Researcher: The target is a bacterial glutaredoxin, and the surface the binder covers is the face around its active-site motif, cysteine-proline-tyrosine-cysteine, where a loop runs into a helix and two neighbouring loops come close.
Target sequence: MQPVTLYATATCPYCHRAEQLLAQKGVADVTLIRVDLDADARQRMVTVTGRRTVPQIFVGDTHVGGYDDLAALERAGKLDLLLAGA
The binder is a nanobody, numbered here sequentially along the chain.
Starting binder sequence: QVQLVESGGGSVQAGGSLRLSCAASGRTDSIGIMAWFRQAPGKERENVAVIRWEDGDAYYAESVKGRFTISRDNAKNTVYLQMNSLKPEDTAVYYCAAEDKRHNGDYGFDEYDYWGQGTQVTVSS

Modelled complex:
Amino acid sequence: MQPVTLYATATCPYCHRAEQLLAQKGVADVTLIRVDLDADARQRMVTVTGRRTVPQIFVGDTHVGGYDDLAALERAGKLDLLLAGA
Amino acid sequence: QVQLVESGGGSVQAGGSLRLSCAASGRTDSIGIMAWFRQAPGKERENVAVIRWEDGDAYYAESVKGRFTISRDNAKNTVYLQMNSLKPEDTAVYYCAAEDKRHNGDYGFDEYDYWGQGTQVTVSS
């Protein structure tokens, strides 16, 4: 199972949806980076992704994107393969 | 554009309750998310609660979860913040904010489009 990283805030609705989807897929250990608590982490997210919005989701080294991107991978049947390291 | 007007602030003793209201007017059909923020003296403004306009899903900061409830009345274009079990650290100016609809999956957590003027909440011990 590849490591999963989620850049998020406490009140972000789509961050909560991303967490729910990942839990439904059996991801037990999501690294949560709170950009509302850590300004350096927010800047790092912008630098690495080129995006200023949350959530931002990584599976291993792959930048999946935001919640819509994660949900699209699941609908296409591709998320399990990515999580497994395919 | 959208105008937001807060009401319901005031003074209350610790353990008490207040209900804040935020009435939206103007082009309210463009609103996707409404939120409450607060700013205590000498502190940065913090997001307290968020509600999605479309389905009413609500999200809270850890410091208020279980005590505060955000809700909406779509017919009145009004959002409420029910604040129970108030503590002195809840003392702040409370601001209503709204964000235009965005593409799904994106949340600009510090870039709300519209803001109210604020309403003072004071909680004495």
């Amino acid at each position: 199972m590849q490591p999963v990283t989620l850049y998020a805030t406490a009140t972000c609705p789509y961050c909560h949806r991303a967490e729910q989807l990942l839990a439904q897929k059996g991801v037990a250990d999501v690294t949560l980076i709170r950009v509302d608590l850590d300004a350096d982490a927010r800047q790092r997210m912008v630098t690495v992704t080129g995006r200023r919005t949350v959530p931002q989701i990584f599976v291993g080294d792959t930048h999946v994107g935001g919640y819509d991107d994660l949900a699209a991978l699941e609908r296409a049947g591709k998320l399990d393969l990515l999580l497994a390291g395919a | 554009q959208v105008q937001l007007v807060e009401s319901g602030g005031g003074s209350v003793q610790a353990g008490g309750s207040l209900r804040l209201s935020c009435a939206a007017s103007g082009r309210t059909d463009s609103i996707g998310i409404m939120a409450w923020f607060r700013q205590a003296p000498g502190k940065e403004r913090e997001n307290v609660a968020v509600i999605r306009w479309e389905d009413g899903d609500a999200y809270y900061a850890e410091s208020v979860k279980g005590r505060f409830t955000i809700s909406r009345d779509n017919a009145k274009n009004t959002v409420y913040l029910q604040m129970n079990s108030l503590k002195p650290e809840d003392t702040a100016v409370y601001y209503c904010a709204a964000e235009d609809k965005r593409h799904n999956g994106d949340y600009g957590f510090d870039e709300y489009d519209y803001w109210g003027q604020g309403t003072q909440v004071t909680v004495s011990s």

Modeller: The surface mixes characters. C12, P13 and Y14 offer greasy and aromatic area, V54 and P55 add more, and charge sits around them: R17, R42 and R52 are basic, D36, D68 and D69 acidic. The structures and the effects of mutations alike are computed from modelled interfaces, not measured by experiment, so whether any design really binds is unknown. The starting design, our first baseline, has no reliably placed pose, so its contacts can't be read.

Researcher: Trial 1 is N104R, in the binder's CDR3. With no trustworthy pose, N104 has no known contact. Gain, loss or neutral for predicted binding?

Modeller: Neutral, by prediction; the baseline stays. R104 has no dependable placement either, so the contacts can't say why swapping a neutral side chain for a basic one matters so little.

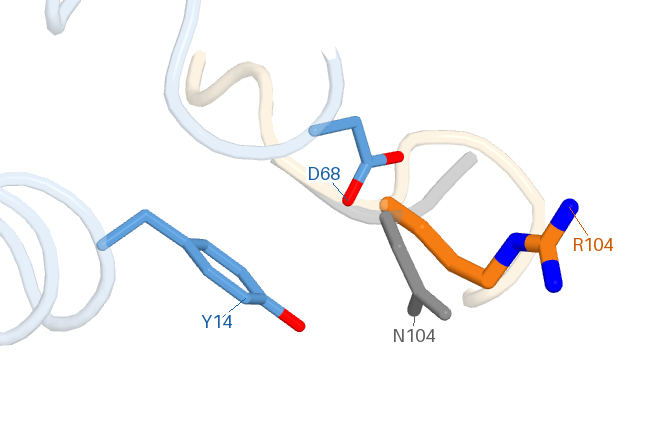
Trial 1, N104R, near target residues Y14 and D68; the old side chain is gray, the new one orange and the target's residues blue. Dashes in these pictures mark polar contacts in a single prediction; the text counts only contacts that most of the models share.

Researcher: Trial 2 pairs G105K with F109Y, both in CDR3, again with no readable contacts beforehand. What happens to predicted affinity?

Modeller: It falls, so neither mutation is kept. The pose remains unreliable, and the two changes can't be separated: a long basic chain replaces glycine, and a hydroxyl is added to the phenylalanine ring. The contacts leave the cause open.

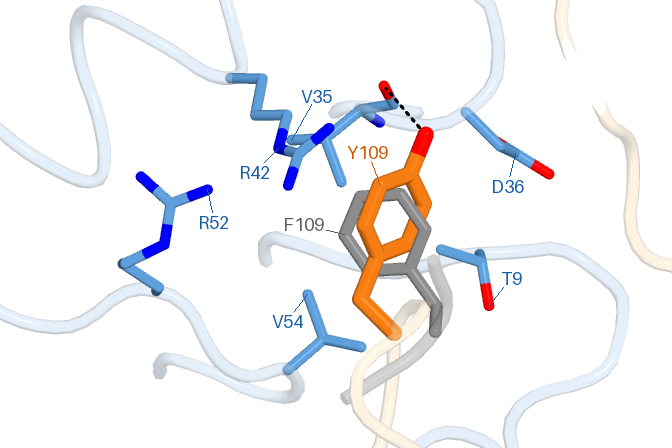
Trial 2, F109Y, with target residues T9, V35, D36, R42, R52 and V54.

Researcher: Trial 3 joins V50P in CDR2 to D110S in CDR3. Neither old residue has a contact we can trust. Statement: the pair would impair recognition of the target. True?

Modeller: True, recognition is predicted to be impaired, and the baseline is unchanged. Proline stiffens a backbone and serine drops a negative charge, but no clear pose shows which matters, if either.

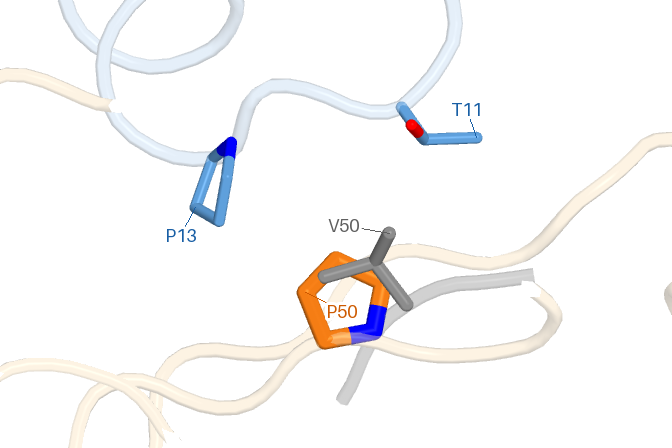
Trial 3, V50P, with target residues T11 and P13.

Researcher: Trial 4 takes position 110 by itself: D110V, from an aspartate whose contacts are still unknown. Stronger binder, weaker binder, or no change?

Modeller: Weaker binder, by prediction, and V110 is dropped. Valine can't carry the aspartate's charge, which may count near a surface with several arginines, but the uncertain pose doesn't confirm that.

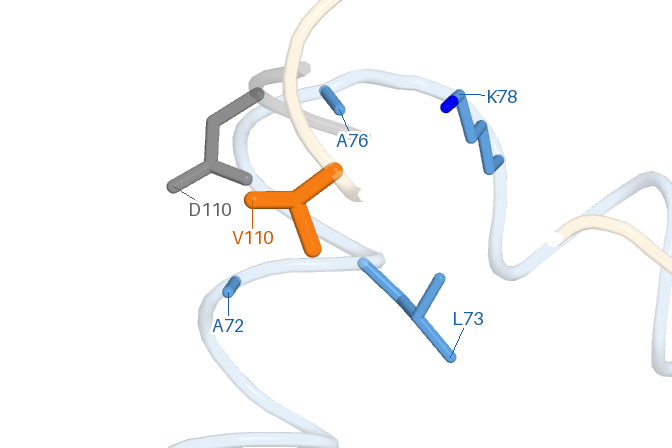
Trial 4, D110V, with the old binder laid onto the new pose near target residues A72, L73, A76 and K78.

Researcher: Trial 5 combines N104D and D106T in CDR3. The old residues have no readable contacts. Would the pair tighten or loosen the grip on the target?

Modeller: Tighten it, according to the prediction; both mutations join the baseline. Now there are contacts to read. T106 hydrogen-bonds to the target's T53 and rests against T53, V54 and P55, while D104 pairs backbone to backbone with D68. Threonine is small, with both a hydroxyl and a methyl group, which probably suits that mixed patch. The trial doesn't divide the credit.

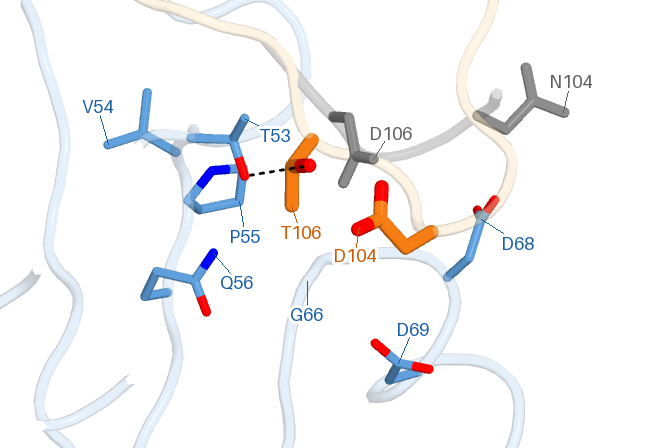
Trial 5, N104D and D106T, with target residues T53, V54, P55, Q56, G66, D68 and D69.

Researcher: Trial 6 is R52K with Y59D, both in CDR2. The binder's R52 lies against the target's Y14 but has R17, another positive charge, nearby. Y59 covers T11 and P13 and hydrogen-bonds to the backbone of P13. Gain, loss or neutral?

Modeller: Loss, as predicted, and the baseline holds. Neither new residue has a reliable placement. Aspartate has no aromatic ring to cover T11 and P13, a likely handicap, and lysine keeps the positive charge near R17. Which change costs more is unresolved.

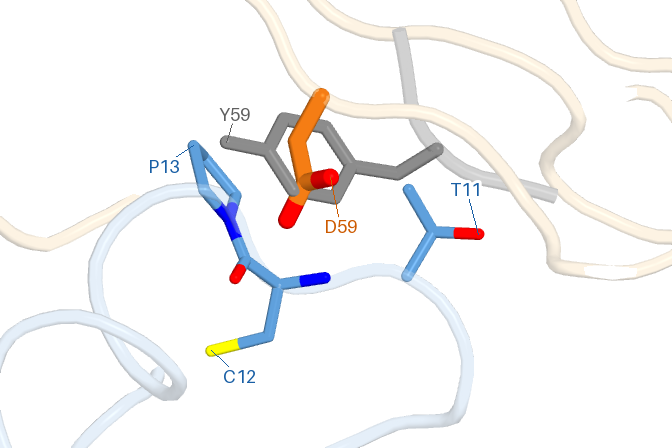
Trial 6, Y59D, with target residues T11, C12 and P13.

Researcher: Trial 7 is Y107N in CDR3. Y107 makes a backbone-to-backbone hydrogen bond with the target's V54. What happens to predicted affinity?

Modeller: It rises, and N107 enters the baseline. The bond with V54 survives, and N107 also settles against C12, though the binder's R52 loses its contact with Y14. The smaller side chain may simply fit better beside C12.

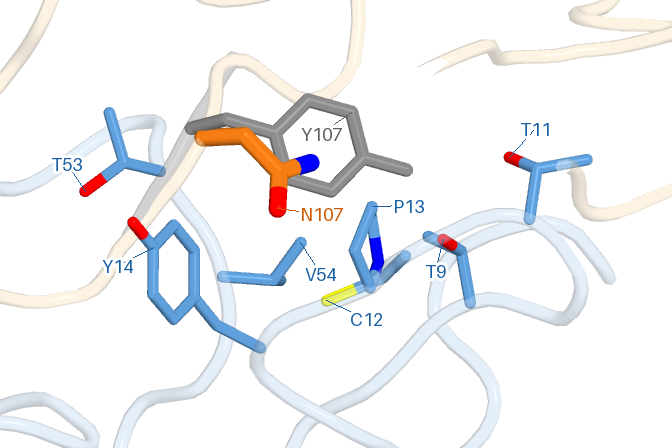
Trial 7, Y107N, with target residues T9, T11, C12, P13, Y14, T53 and V54.

Researcher: Trial 8 is G105R with N107F. G105 uses its backbone to hydrogen-bond with the target's Y67 and D68; N107 touches C12 and pairs with V54 through the backbone. Would these mutations impair recognition?

Modeller: Yes, severely, the prediction says, so both are rejected. No dependable contacts remain at either position. Two much bulkier side chains enter a close-fitting stretch, which may disturb it, but the blame can't be split.

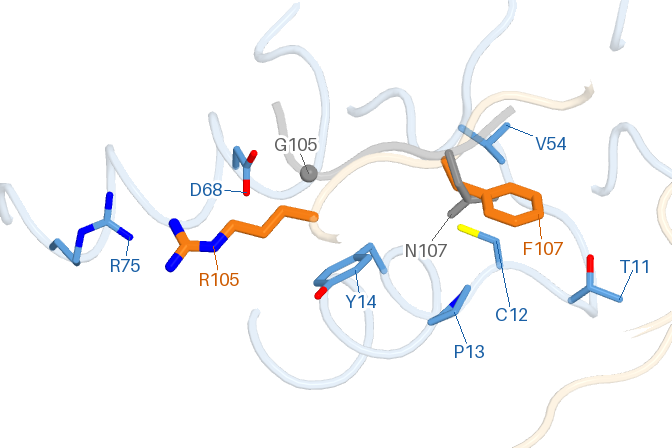
Trial 8, G105R and N107F, with target residues T11, C12, P13, Y14, V54, D68 and R75.

Researcher: Trial 9 is T106V alone. T106 hydrogen-bonds to the target's T53 and sits on T53, V54 and P55. Stronger, weaker, or no change?

Modeller: Much weaker, by prediction; T106 stays. V106 moves onto C12 and Y14 and pairs with V54 through the backbone, while G105 loses its bonds to Y67 and D68 and N107 leaves C12. Valine is about threonine's size but has no hydroxyl, so the lost bond to T53 is a plausible cause.

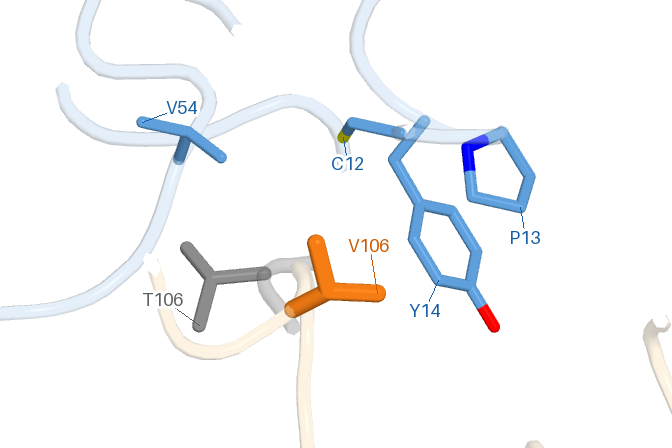
Trial 9, T106V, with the old binder laid onto the new pose near target residues C12, P13, Y14 and V54.

Researcher: Trial 10 is Y59T with D110R. Y59 now covers the target's T11, P13 and H16, and D110 forms a salt bridge with the target's R52. Tighter or looser?

Modeller: Far looser, as modelled, so the baseline keeps Y59 and D110. Neither replacement has a reliable contact. Threonine lacks the ring, and arginine would set positive against positive at R52. Either could hurt; the trial doesn't say which does.

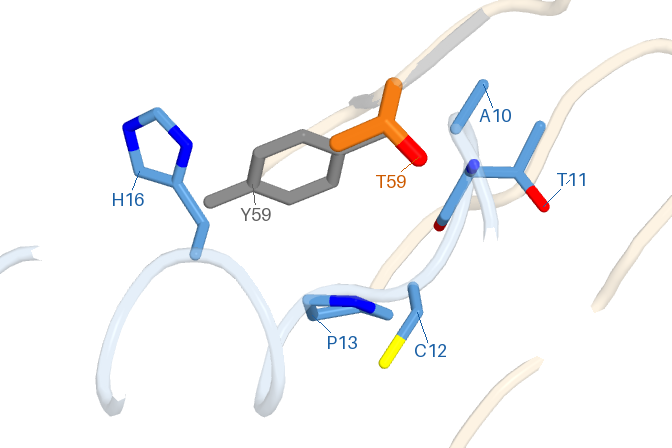
Trial 10, Y59T, laid onto the earlier design's pose near target residues A10, T11, C12, P13 and H16.

Researcher: Trial 11 is D55A in CDR2. D55 makes only slight contact with the target's R17. Gain, loss or neutral?

Modeller: Loss, by prediction, and D55 is retained. A55 has no lasting contact, and the whole pose differs. Losing a negative charge near R17 may contribute, but so slight a contact doesn't fully explain the result.

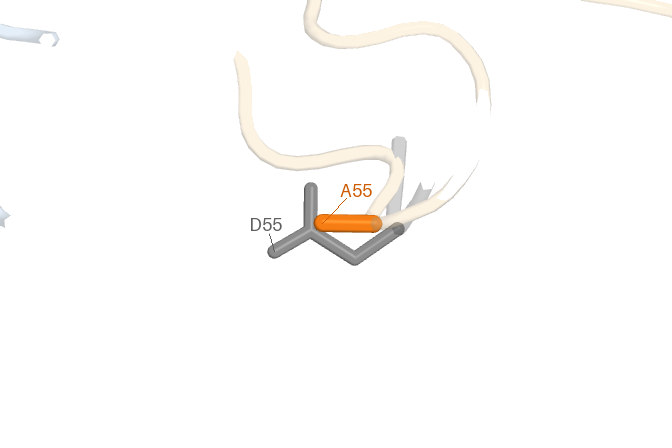
Trial 11, D55A, with the old binder laid onto the new pose and no target residue close enough to be drawn.

Researcher: Trial 12 is Y59I, a single change to the tyrosine over the target's T11, P13 and H16. What happens to predicted affinity?

Modeller: It falls sharply, and Y59 remains. I59 has no dependable placement. Isoleucine is greasy but not aromatic, which suggests that greasiness alone doesn't replace the ring here.

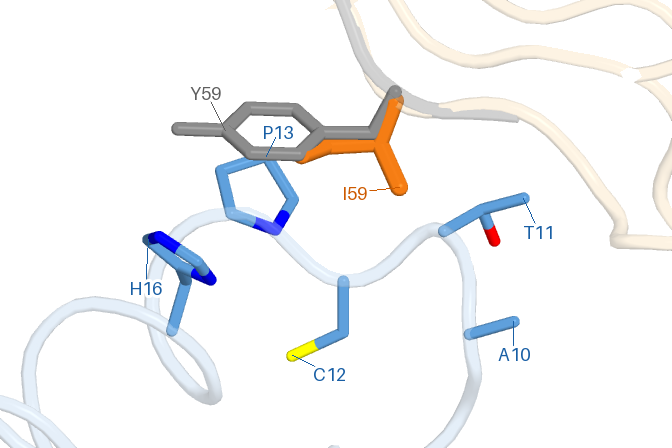
Trial 12, Y59I, laid onto the earlier design's pose near target residues A10, T11, C12, P13 and H16.

Researcher: Trial 13 is G108S with F109L. G108 lightly touches the target's R52 and T53; F109 lies against T9, V35, D36 and R42. Statement: the pair would impair recognition. True?

Modeller: Not true; recognition is predicted to improve, and both mutations are carried forward. S108 keeps the same light touch. L109 shifts to R42, R52 and V54 and pairs with R52 through the backbone. Leucine's smaller side chain may allow that shift, though the two mutations weren't tested apart. There are costs: N107 leaves C12, the binder's E111 leaves R52, and its E62 comes near the like-charged D36.

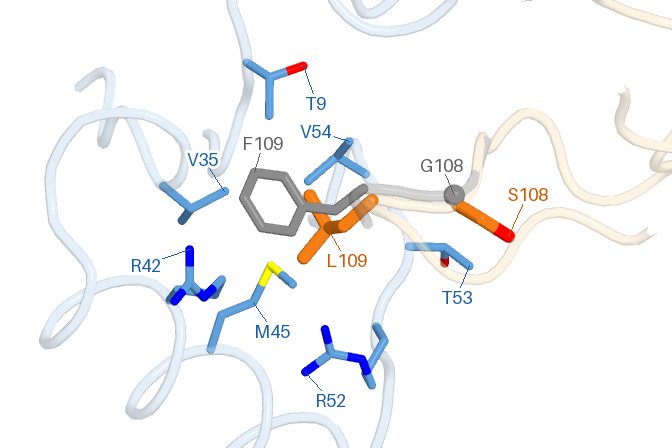
Trial 13, G108S and F109L, with target residues T9, V35, R42, M45, R52, T53 and V54.

Researcher: Trial 14 is R52E in CDR2. The binder's R52 now rests on the target's P13, with R17's matching charge close by. Which bin: stronger, weaker, or no change?

Modeller: Stronger binder, by prediction, and E52 joins the baseline. It still rests on P13 but forms a salt bridge with R17, so an apparent repulsion becomes an attraction. N107 also regains C12 and hydrogen-bonds to the backbone of Y14.

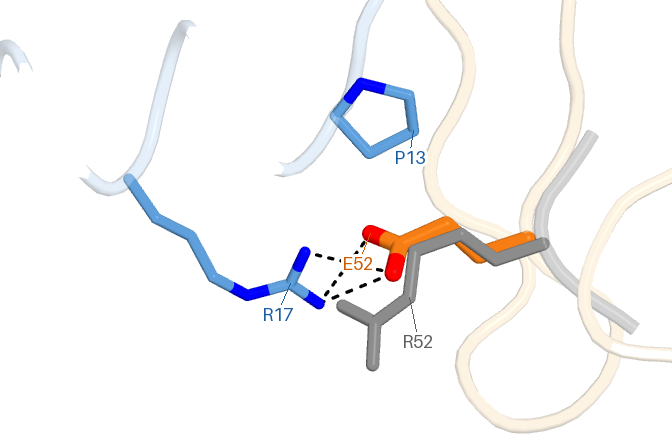
Trial 14, R52E, with target residues P13 and R17.

Researcher: Trial 15 is Y59F with N107F. Y59 covers the target's T11, P13 and H16. N107 touches C12, hydrogen-bonds to Y14's backbone and pairs with V54 through its own. Tighten or loosen?

Modeller: Loosen, the prediction says; neither is kept. F59 covers the same three residues. F107 keeps the V54 pairing and lies on Y14, but loses C12 and the side-chain bond, which phenylalanine can't make. That points towards position 107 without proving it, especially as D55 gains a salt bridge with R17.

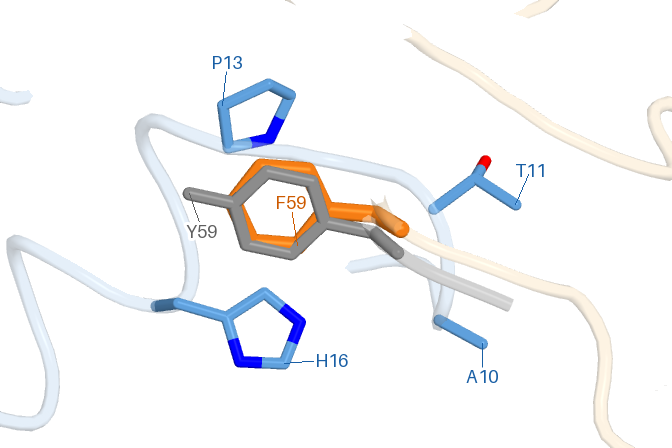
Trial 15, Y59F, with target residues A10, T11, P13 and H16.

Researcher: Trial 16 is D55S with G105P. D55 barely reaches the target's R17, while G105's backbone bonds to Y67 and D68. Gain, loss or neutral?

Modeller: A large loss, as predicted, so the baseline stands. S55 has no lasting contact. P105 lies against Y14 and D68, but its backbone bonds are gone, as are the side-chain bonds from T106 to T53 and from N107 to Y14's backbone. Proline's constrained backbone may be to blame, though D55S isn't ruled out.

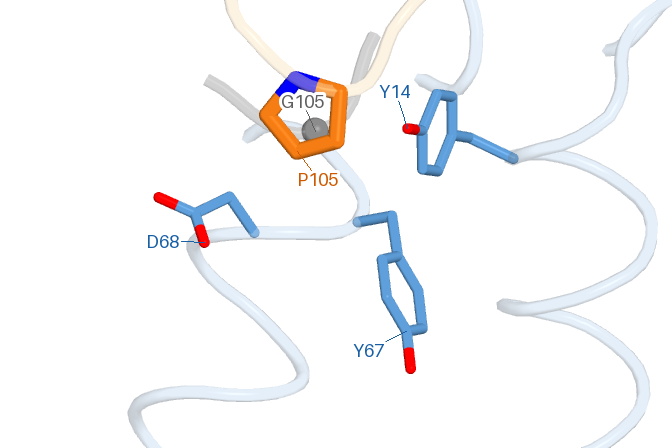
Trial 16, G105P, with target residues Y14, Y67 and D68.

Researcher: Trial 17 is I33P in CDR1, where I33 just grazes the target's P13. What happens to predicted affinity?

Modeller: It falls, and I33 stays. P33 has no lasting contact. Proline may alter the loop's shape, but losing one faint touch explains little by itself.

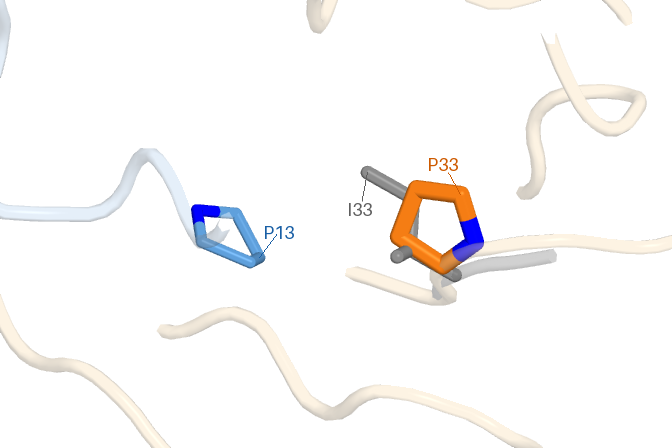
Trial 17, I33P, with target residue P13.

Researcher: Trial 18 is Y59W, another change to the residue over the target's T11, P13 and H16. Would it impair recognition?

Modeller: Not true, by prediction; recognition stays steady, and the baseline keeps Y59. W59 covers the same three residues, in keeping with a need for an aromatic ring.

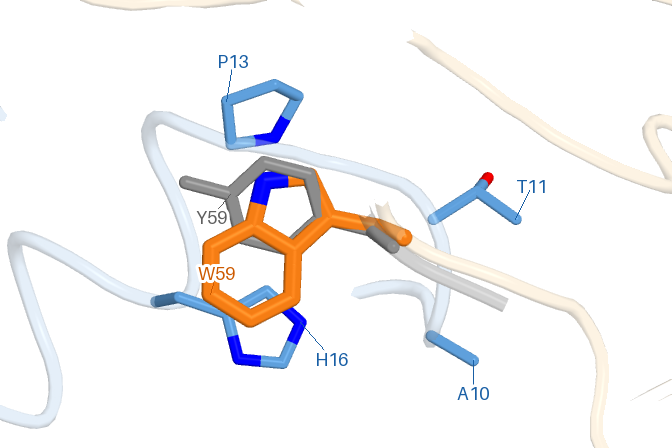
Trial 18, Y59W, with target residues A10, T11, P13 and H16.

Researcher: Which design is the overall best, then?

Modeller: The baseline set in trial 14, carrying R52E, N104D, D106T, Y107N, G108S and F109L. It is predicted to be far better than the start, with a confidently modelled interface.
Final binder sequence: QVQLVESGGGSVQAGGSLRLSCAASGRTDSIGIMAWFRQAPGKERENVAVIEWEDGDAYYAESVKGRFTISRDNAKNTVYLQMNSLKPEDTAVYYCAAEDKRHDGTNSLDEYDYWGQGTQVTVSS

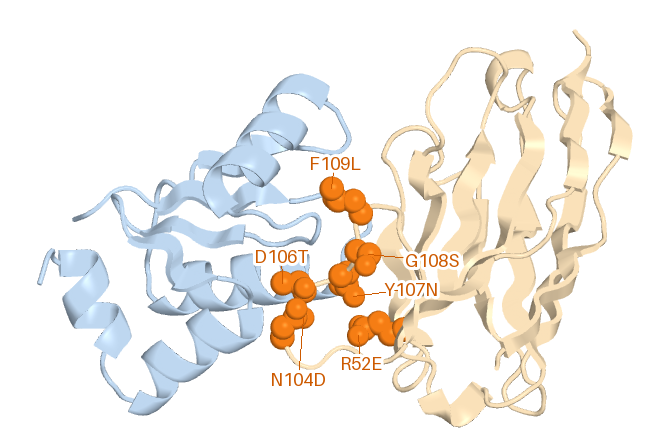
The whole final complex, with the target pale blue, the binder pale orange and the side chains that differ from the start as orange spheres.

Researcher: What does this target want from a binder?

Modeller: The predictions favor an aromatic residue at 59, over T11, P13 and H16: tyrosine and tryptophan come out level, isoleucine far worse. They favor an acid at 52, facing R17, and a small residue with a hydroxyl at 106, for T53 beside V54 and P55. At 107, asparagine beats tyrosine, and phenylalanine appears only in losing pairs.

Researcher: And the rest of the interface?

Modeller: Glycine looks best at 105, where the backbone bonds to Y67 and D68; lysine, arginine and proline all lose there, though always alongside another mutation. Leucine at 109 reaches R42, R52 and V54, but its gain is shared with S108. An acid at 110 meets R52, and every replacement tried loses, valine even on its own. E111 also pairs with R52, E44 with R42 and E62 with R34, while V50 and N47 sit on T11; of these, only V50 was varied, in a losing pair.

Researcher: What should be avoided?

Modeller: By these predictions, positive charge facing R17 or R52, bulk or proline at 105, and loss of the ring at 59 or the hydroxyl at 106. Changes at 55 and proline at 33 also look unfavorable, for reasons the contacts only partly show.